Engineer: The site on putative monooxygenase YcnE from Marinilabiliaceae mixes greasy side chains with lysines and glutamates, across helices, a loop and a strand. How does an antibody Fv cover the grease while satisfying the charges?

The target sequence: MILITVNFYPSAKHKEDFVLAFNKLAEASRKEDGCITYDIYPKGDGSSEFFLLEKWESKAKLDAHGKSAHFVEFMNAPKEWYEKETKITVYNAKEIE

The starting Fv: VH: QVQLQQPGAELVKPGASVKVSCKASGYTSTFSFLYWVKQRPGQGLEWIGRIIPVLLLTNYNQKFKGKATLTVDKSSSTAYMQLSSLTSEDSAVYYCAIDGPSGPEPGNYWGQGTSVTVSS VL: DIVMTQSQKFMSTSVGDRVSVTCKASQNVKNLVAWYQQKPGQSPKALIYSASYRESGVPDRFTGSGSGTDFTLTISNVQSEDLAEYFCQQQQSLPFTFGAGTKLELK

Modelled complex:
Amino acid sequence: MILITVNFYPSAKHKEDFVLAFNKLAEASRKEDGCITYDIYPKGDGSSEFFLLEKWESKAKLDAHGKSAHFVEFMNAPKEWYEKETKITVYNAKEIE
Amino acid sequence: QVQLQQPGAELVKPGASVKVSCKASGYTSTFSFLYWVKQRPGQGLEWIGRIIPVLLLTNYNQKFKGKATLTVDKSSSTAYMQLSSLTSEDSAVYYCAIDGPSGPEPGNYWGQGTSVTVSS
Amino acid sequence: DIVMTQSQKFMSTSVGDRVSVTCKASQNVKNLVAWYQQKPGQSPKALIYSASYRESGVPDRFTGSGSGTDFTLTISNVQSEDLAEYFCQQQQSLPFTFGAGTKLELK
């Protein structure tokens, strides 16, 4: 299983732009074969920060996601939306039984 | 200070392959787009494809699918483009470039280019 | 593929002038256009991203404008070091195609 964590840092000015674009990405991503989890959470402190948790069945399914029109469109979002670099971490993960 | 170091020239035979390196130094971002551009003499720029190193994801211009293969070696901070089944049409200058991270900080950096010459 | 058209291949100007380089996309690319400068024997240098945002270290005499299909790079108070070739690029849809370039020459 591939586990991905993402921290997004949109500016307050562009928070609504980010949320609209992300909701479109998430709706399409959850329908993909091999998408186990695609959940975004606000930080909960009133900031514009968001945390995304992704789980994919395999690297091959993640590769298919990375070629999708909805992923490509989201990744082409304007640089000025963000006040900090997006942080992405990728794991090979297994649930402890 | 970000620098992308490419070899200056590669002389190769028709039908062979060549692997062009692009070594990044001074670049500390964990999320970037590394892409490659072709320029023939007196002609414009052609976008070949990109790699997103943190995800190991590639996107290709369809014209270069099967011709170009993009890889990265994270341990050496080096990206590679392999060109296969070389013909005279592949003779060009090839640039690597990094499009920097999200945010207000600028981050578009180019290598000096590698001149690939395909000749018998 | 989205075609980026730079209708003028050459433009003549003088130091101190104001010049505008135009670029037209074959379909809507929103504001996702970049501009590059290339001098002979050098690699391209990024000037503008997202139609109107200057890259770091780019003089403020370079300004970008436009959205949708019509884009302009304006150089006010042209300097001798600005004599180069200028390319637009759309970043909306793969492949991220370039215009054919516009060479700015001294009168």

Analyst: At the start, the heavy-chain loops cover target Phe71, Met75 and Ile88, while heavy-chain Asp99 and light-chain Glu55 pair with target Lys79. Numbering is sequential along each chain. All structures and outcomes here are computed, and real binding may differ.

Engineer: With heavy-chain Gly103Glu and light-chain Tyr53Asp, how would it fare against this starting template?

Analyst: Likely far worse, with no reliable pose. Gly103 lies near target Glu83, and Tyr53 rests against target Glu80. Both changes bring acid toward acid, so repulsion is plausible, though neither is tested alone.

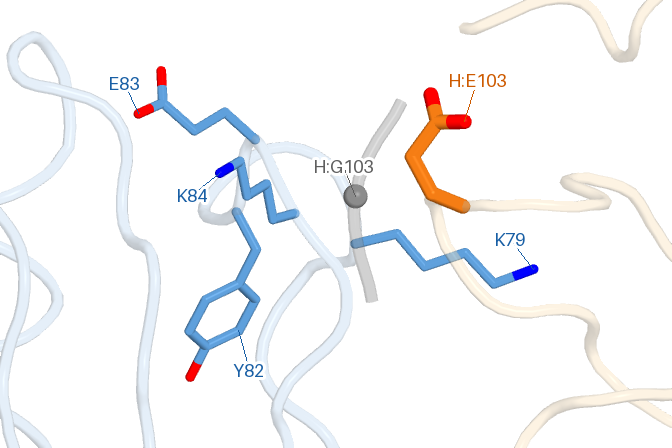
Heavy-chain Gly103Glu laid onto the earlier pose near target Lys79, Tyr82, Glu83 and Lys84, with the old side chain gray, the new orange and the target blue. Throughout, dashed lines are the polar contacts of just the one model drawn; only those that persist from model to model count as bonds in the text.

Engineer: After heavy-chain Pro106Arg and light-chain Asn31Ser, does it bind more or less avidly?

Analyst: Less avidly, by the prediction. Pro106 has no steady contact, whereas arginine lies against target Lys79, possibly an awkward meeting of positive charges. Ser31 also gives up the asparagine's faint touch on target Pro78 and Glu80.

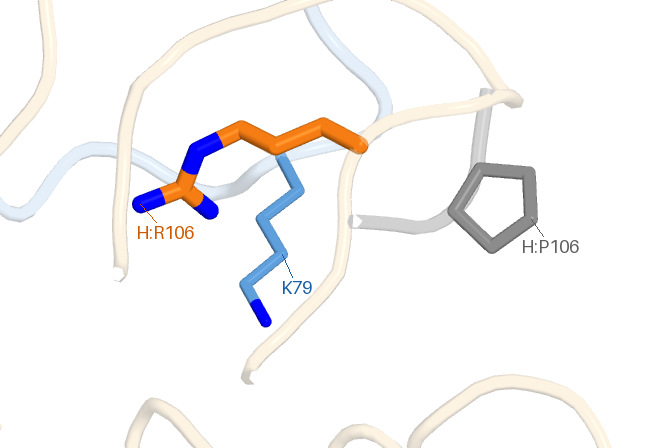
Heavy-chain Pro106Arg beside target Lys79.

Engineer: Does heavy-chain Ser29Asn help or hurt?

Analyst: It is predicted to hurt. Serine hydrogen-bonds to target Glu85, and asparagine makes no lasting contact. Heavy-chain Thr30 settles against that glutamate instead, apparently without making up the loss.

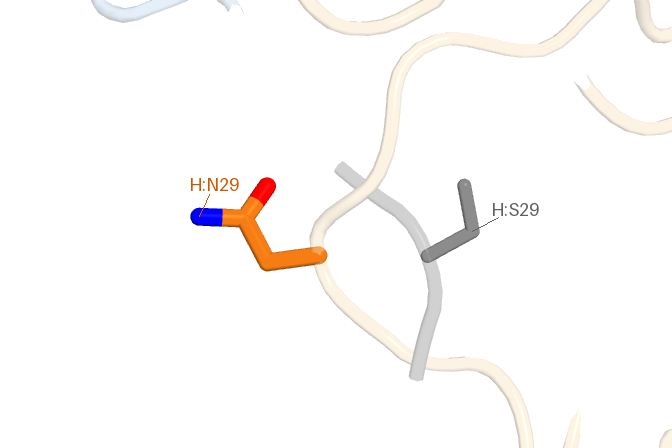
Heavy-chain Ser29Asn, with the old binder laid onto the new pose and no target residue close enough to draw.

Engineer: Do light-chain Asn31Pro and Gln91Lys make it bind better?

Analyst: Yes, predicted binding goes up, and this mutant becomes the template. Pro31 has no steady contact and Lys91 keeps the backbone hydrogen bond to target Asn76, so local contacts explain little. Farther off, heavy-chain Ser102 shifts its hydrogen bonding from target Glu85 to Thr86, and heavy-chain Pro101 leaves Glu85. The gain may come from this reseating of CDR-H3.

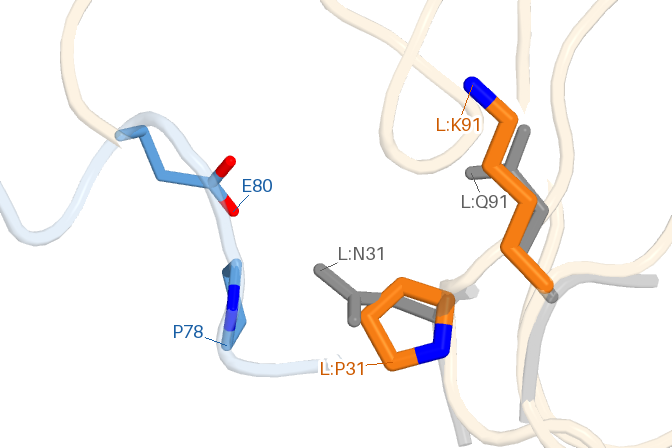
Light-chain Gln91Lys and Asn31Pro, with target Pro78 and Glu80.

Engineer: Do heavy-chain Phe31Leu, Ser102Leu and Gly103Ser, with light-chain Leu32Phe, strengthen or weaken the complex?

Analyst: They strengthen it in the model, and all four carry forward. Leu102 nestles among target Phe74, Met75, Tyr82 and Thr86, a largely greasy pocket, while its backbone bonds to Thr86. Leu31 keeps only the phenylalanine's contact with target Ile88. Ser103 trades a backbone bond with target Lys79 for contact with Glu85, and Phe32 covers target Glu73 and Asn76 rather than Asn76 and Pro78. No single change can take the credit.

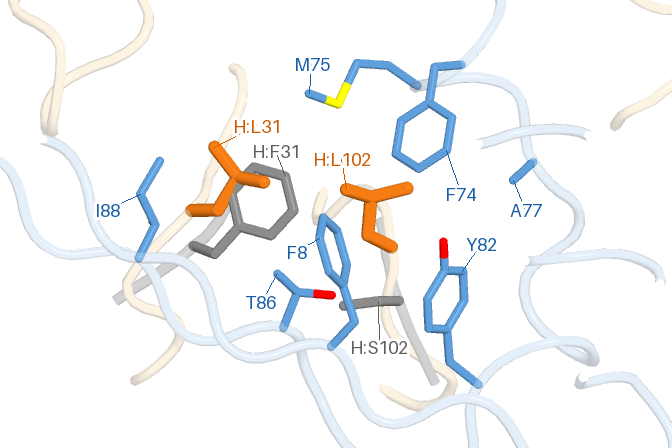
Heavy-chain Ser102Leu and Phe31Leu among target Phe74, Met75, Tyr82, Thr86 and Ile88.

Engineer: Could heavy-chain Leu56Asp, Pro101Ile, Ser103Trp and Pro106Phe give a tighter hold?

Analyst: No, a far looser hold is expected. Asp56 keeps the backbone bond to target Lys59, and Trp103 reaches target Lys84 as well as Glu85, but Ile101 mostly loses target Met75. Heavy-chain Thr30, Leu55 and Leu102 each lose a hydrogen bond. Replacing two prolines and adding bulk may distort CDR-H3.

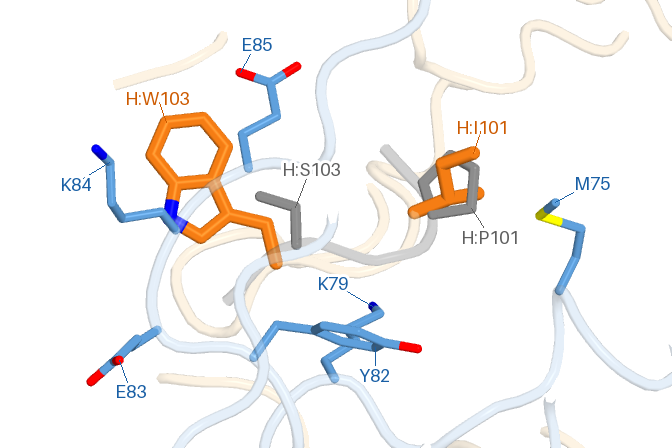
Heavy-chain Ser103Trp and Pro101Ile near target Met75, Lys84 and Glu85.

Engineer: How would heavy-chain Leu102Ile with light-chain Phe32Gln, Tyr49Lys and Ser50Tyr compare with the template?

Analyst: Likely far worse, and no dependable pose emerges. Isoleucine branches closer to the backbone and may fit the pocket poorly. The mutant also removes two aromatic contacts and puts lysine where Tyr49 lies against target Pro78 and Lys79. Any of these could be responsible.

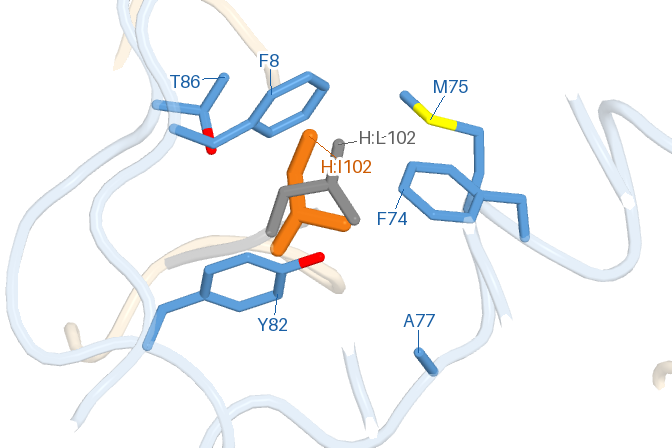
Heavy-chain Leu102Ile near target Phe74, Met75, Tyr82 and Thr86.

Engineer: After heavy-chain Arg50Tyr, is binding more or less avid?

Analyst: Apparently neither; predicted binding looks unchanged, so the template stays. Arginine's hydrogen bond to the backbone of target Gly66 goes, but heavy-chain Asn59 takes over that bond, which may compensate.

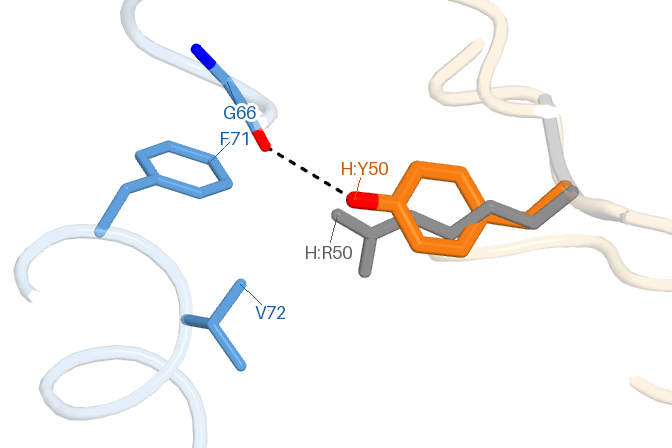
Heavy-chain Arg50Tyr near target Gly66, Phe71 and Val72.

Engineer: Do heavy-chain Leu56Gly and light-chain Glu55Asp help or hurt?

Analyst: Neither, in the prediction. Position 56 bonds to target Lys59 through its backbone, which glycine can do too. The shorter Asp55 loses the salt bridge to target Lys79, with no evident net cost.

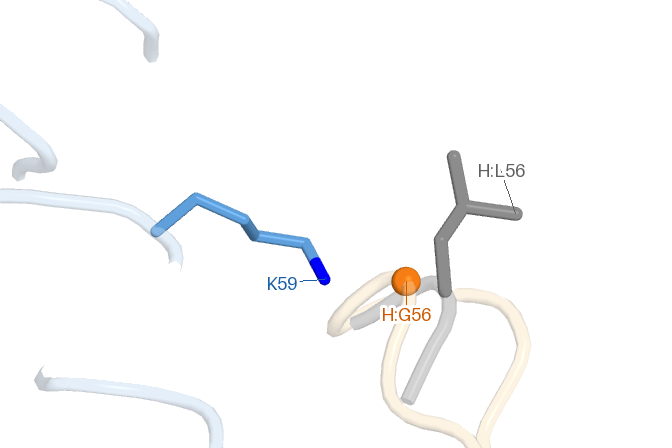
Heavy-chain Leu56Gly beside target Lys59.

Engineer: Do heavy-chain Leu56Pro and Asn108Ser improve binding?

Analyst: No, modelled binding stays about the same. Even proline keeps the backbone bond to target Lys59, and position 108 only grazes target Lys79 with either side chain.

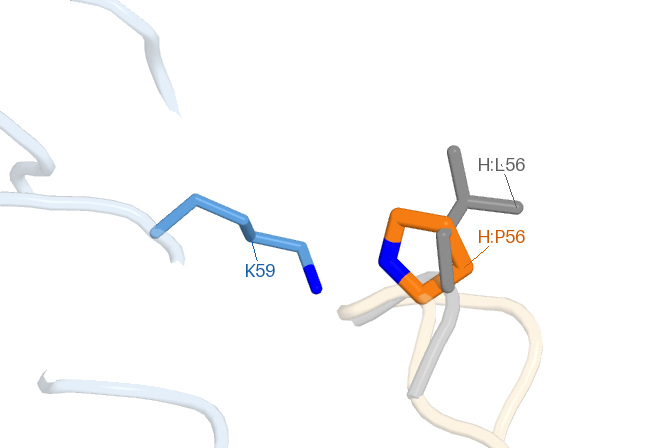
Heavy-chain Leu56Pro beside target Lys59.

Engineer: Does heavy-chain Leu102Lys strengthen or weaken the complex?

Analyst: It is predicted to weaken it greatly, leaving no trustworthy pose. This change stands alone, so the position clearly matters. Burying a charge among target Phe74, Met75 and Tyr82 would probably cost too much lost hydration.

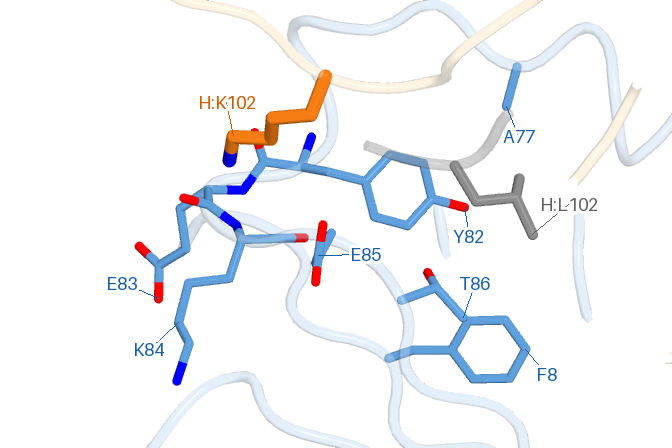
Heavy-chain Leu102Lys laid onto the earlier pose near target Phe8, Ala77, Tyr82 and Thr86.

Engineer: Could heavy-chain Thr28Ile and Leu102Ser tighten the hold?

Analyst: No, the computed hold is looser. Serine keeps the backbone bonds to target Thr86 but loses Phe74 and Met75, perhaps leaving a hydroxyl in greasy surroundings. Ile28 drops a faint contact with target Glu85, and heavy-chain Thr30 loses its bond to target Ile88, so the cause is uncertain.

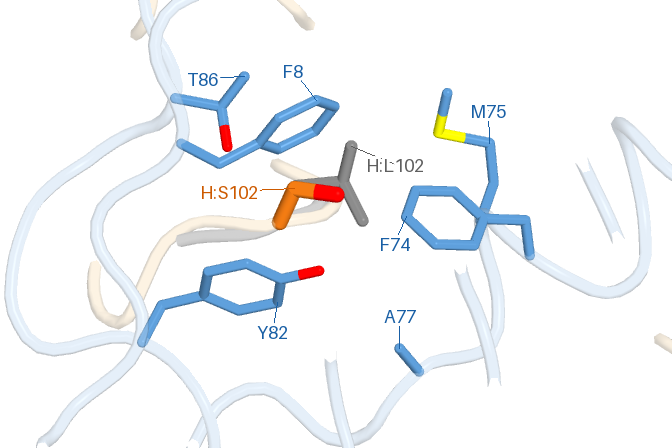
Heavy-chain Leu102Ser near target Phe74, Met75, Tyr82 and Thr86.

Engineer: Were it to carry heavy-chain Leu57Ile and Leu102Gly, how would it fare?

Analyst: Likely on par with the template. Glycine gives up all the pocket packing yet keeps the backbone bonds to target Thr86, while position 57 moves from target Asp63 to Leu62, still touching Gly66. Unless Ile57 compensates, an empty pocket seems to cost less than an unsuitable occupant.

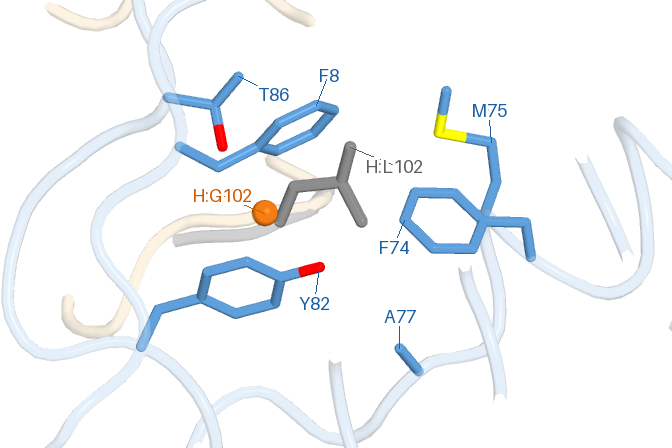
Heavy-chain Leu102Gly near target Phe74, Met75, Tyr82 and Thr86.

Engineer: Does heavy-chain Ser29Lys make it bind more or less avidly?

Analyst: Neither, going by the model. In this template serine only brushes target Glu85. Lysine lies against it but forms no salt bridge, so opposite charges alone seem to earn little here.

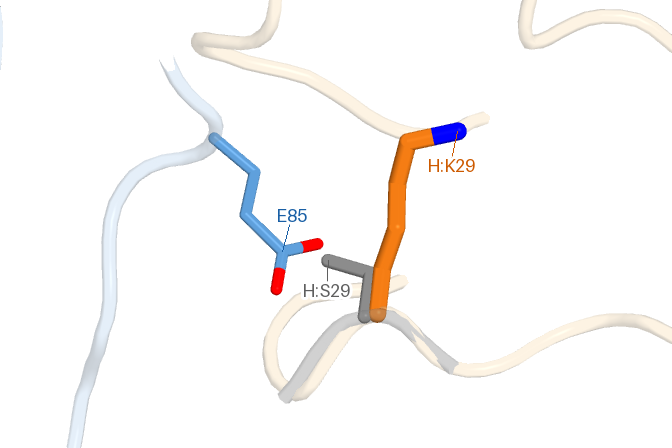
Heavy-chain Ser29Lys beside target Glu85.

Engineer: Do heavy-chain Arg50Ser and Leu102Tyr help or hurt?

Analyst: They are expected to hurt badly. Tyr102 lies against target Glu85, outside the pocket and without the bonds to Thr86, which suggests the ring is too large. Ser50 loses the bond to target Gly66, though that loss is tolerated with tyrosine at 50.

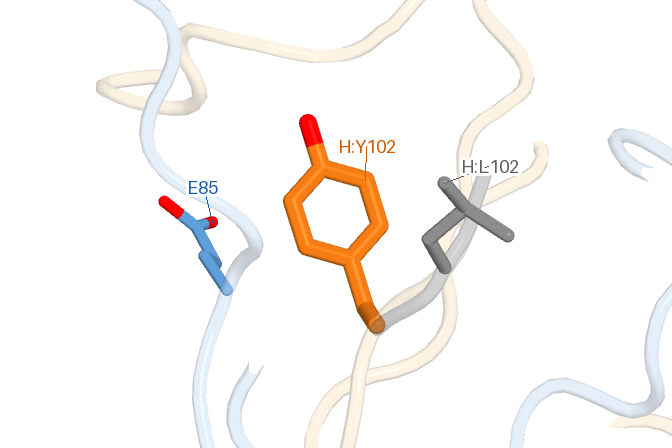
Heavy-chain Leu102Tyr beside target Glu85, with the old binder laid onto the new pose.

Engineer: Does heavy-chain Leu55Gln make it bind better?

Analyst: No, predicted binding is far worse. The backbone bond to target Lys59 goes, and heavy-chain Ile52 comes off target Phe71. Other mutants lose that bond harmlessly, so the likelier cause is a polar amide facing the greasy patch around target Leu62, Phe71 and Ile88.

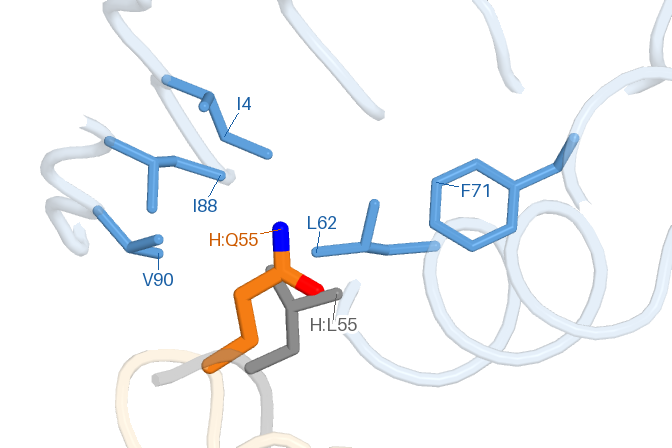
Heavy-chain Leu55Gln near target Ile4, Leu62, Phe71, Ile88 and Val90.

Engineer: Does heavy-chain Leu56Glu strengthen or weaken the complex?

Analyst: It strengthens the modelled complex and becomes the template. The backbone bond to target Lys59 persists, and the salt bridge to target Lys79 passes from light-chain Glu55 to heavy-chain Asp99. Attraction to Lys59 may help, but no salt bridge forms there, so the contacts leave the gain largely unexplained.

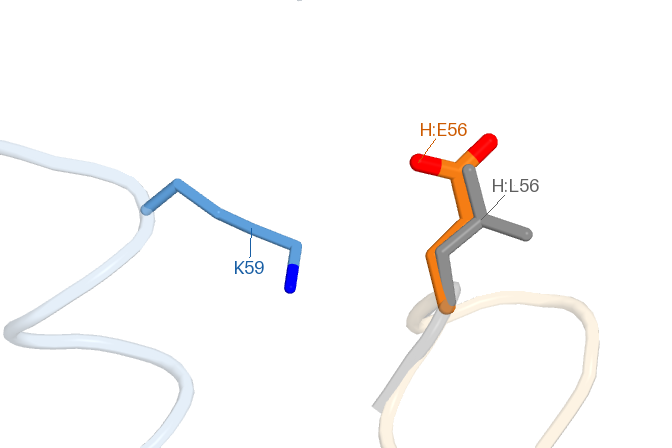
Heavy-chain Leu56Glu beside target Lys59.

Engineer: Which design is best overall?

Analyst: That last mutant, which has a confident modelled interface and is predicted to bind far better than the start. It carries heavy-chain Phe31Leu, Leu56Glu, Ser102Leu and Gly103Ser, with light-chain Asn31Pro, Leu32Phe and Gln91Lys.

Its sequence: VH: QVQLQQPGAELVKPGASVKVSCKASGYTSTLSFLYWVKQRPGQGLEWIGRIIPVLELTNYNQKFKGKATLTVDKSSSTAYMQLSSLTSEDSAVYYCAIDGPLSPEPGNYWGQGTSVTVSS VL: DIVMTQSQKFMSTSVGDRVSVTCKASQNVKPFVAWYQQKPGQSPKALIYSASYRESGVPDRFTGSGSGTDFTLTISNVQSEDLAEYFCQQKQSLPFTFGAGTKLELK

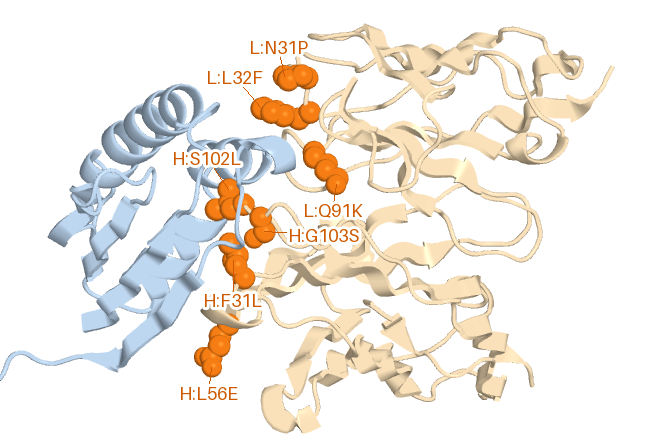
The final complex, with the target pale blue, the binder pale orange and side chains that differ from the start as orange spheres.

Engineer: So what does this target want from a binder?

Analyst: The predictions favor a greasy center held by backbone hydrogen bonds. Heavy-chain Leu31, Phe33, Ile52, Val54, Leu55 and Pro101 cover target Phe71, Met75 and Ile88. Heavy-chain 102 should keep its backbone on target Thr86, with leucine filling the pocket, though glycine passes alongside Leu57Ile.

Around that center, they favor glutamate at the otherwise tolerant heavy-chain 56, an acid paired with target Lys79, and light-chain Lys30 paired with target Glu73. Light-chain Phe32, Tyr49 and Tyr53 supply aromatic cover from target Glu73 to Glu80.

They disfavor lysine at heavy-chain 102 and glutamine at heavy-chain 55 most clearly. Less certainly, because those changes come in groups, avoid tyrosine or serine at heavy-chain 102, bulky replacements for the CDR-H3 prolines, and like charges facing target Lys79, Glu80 or Glu83.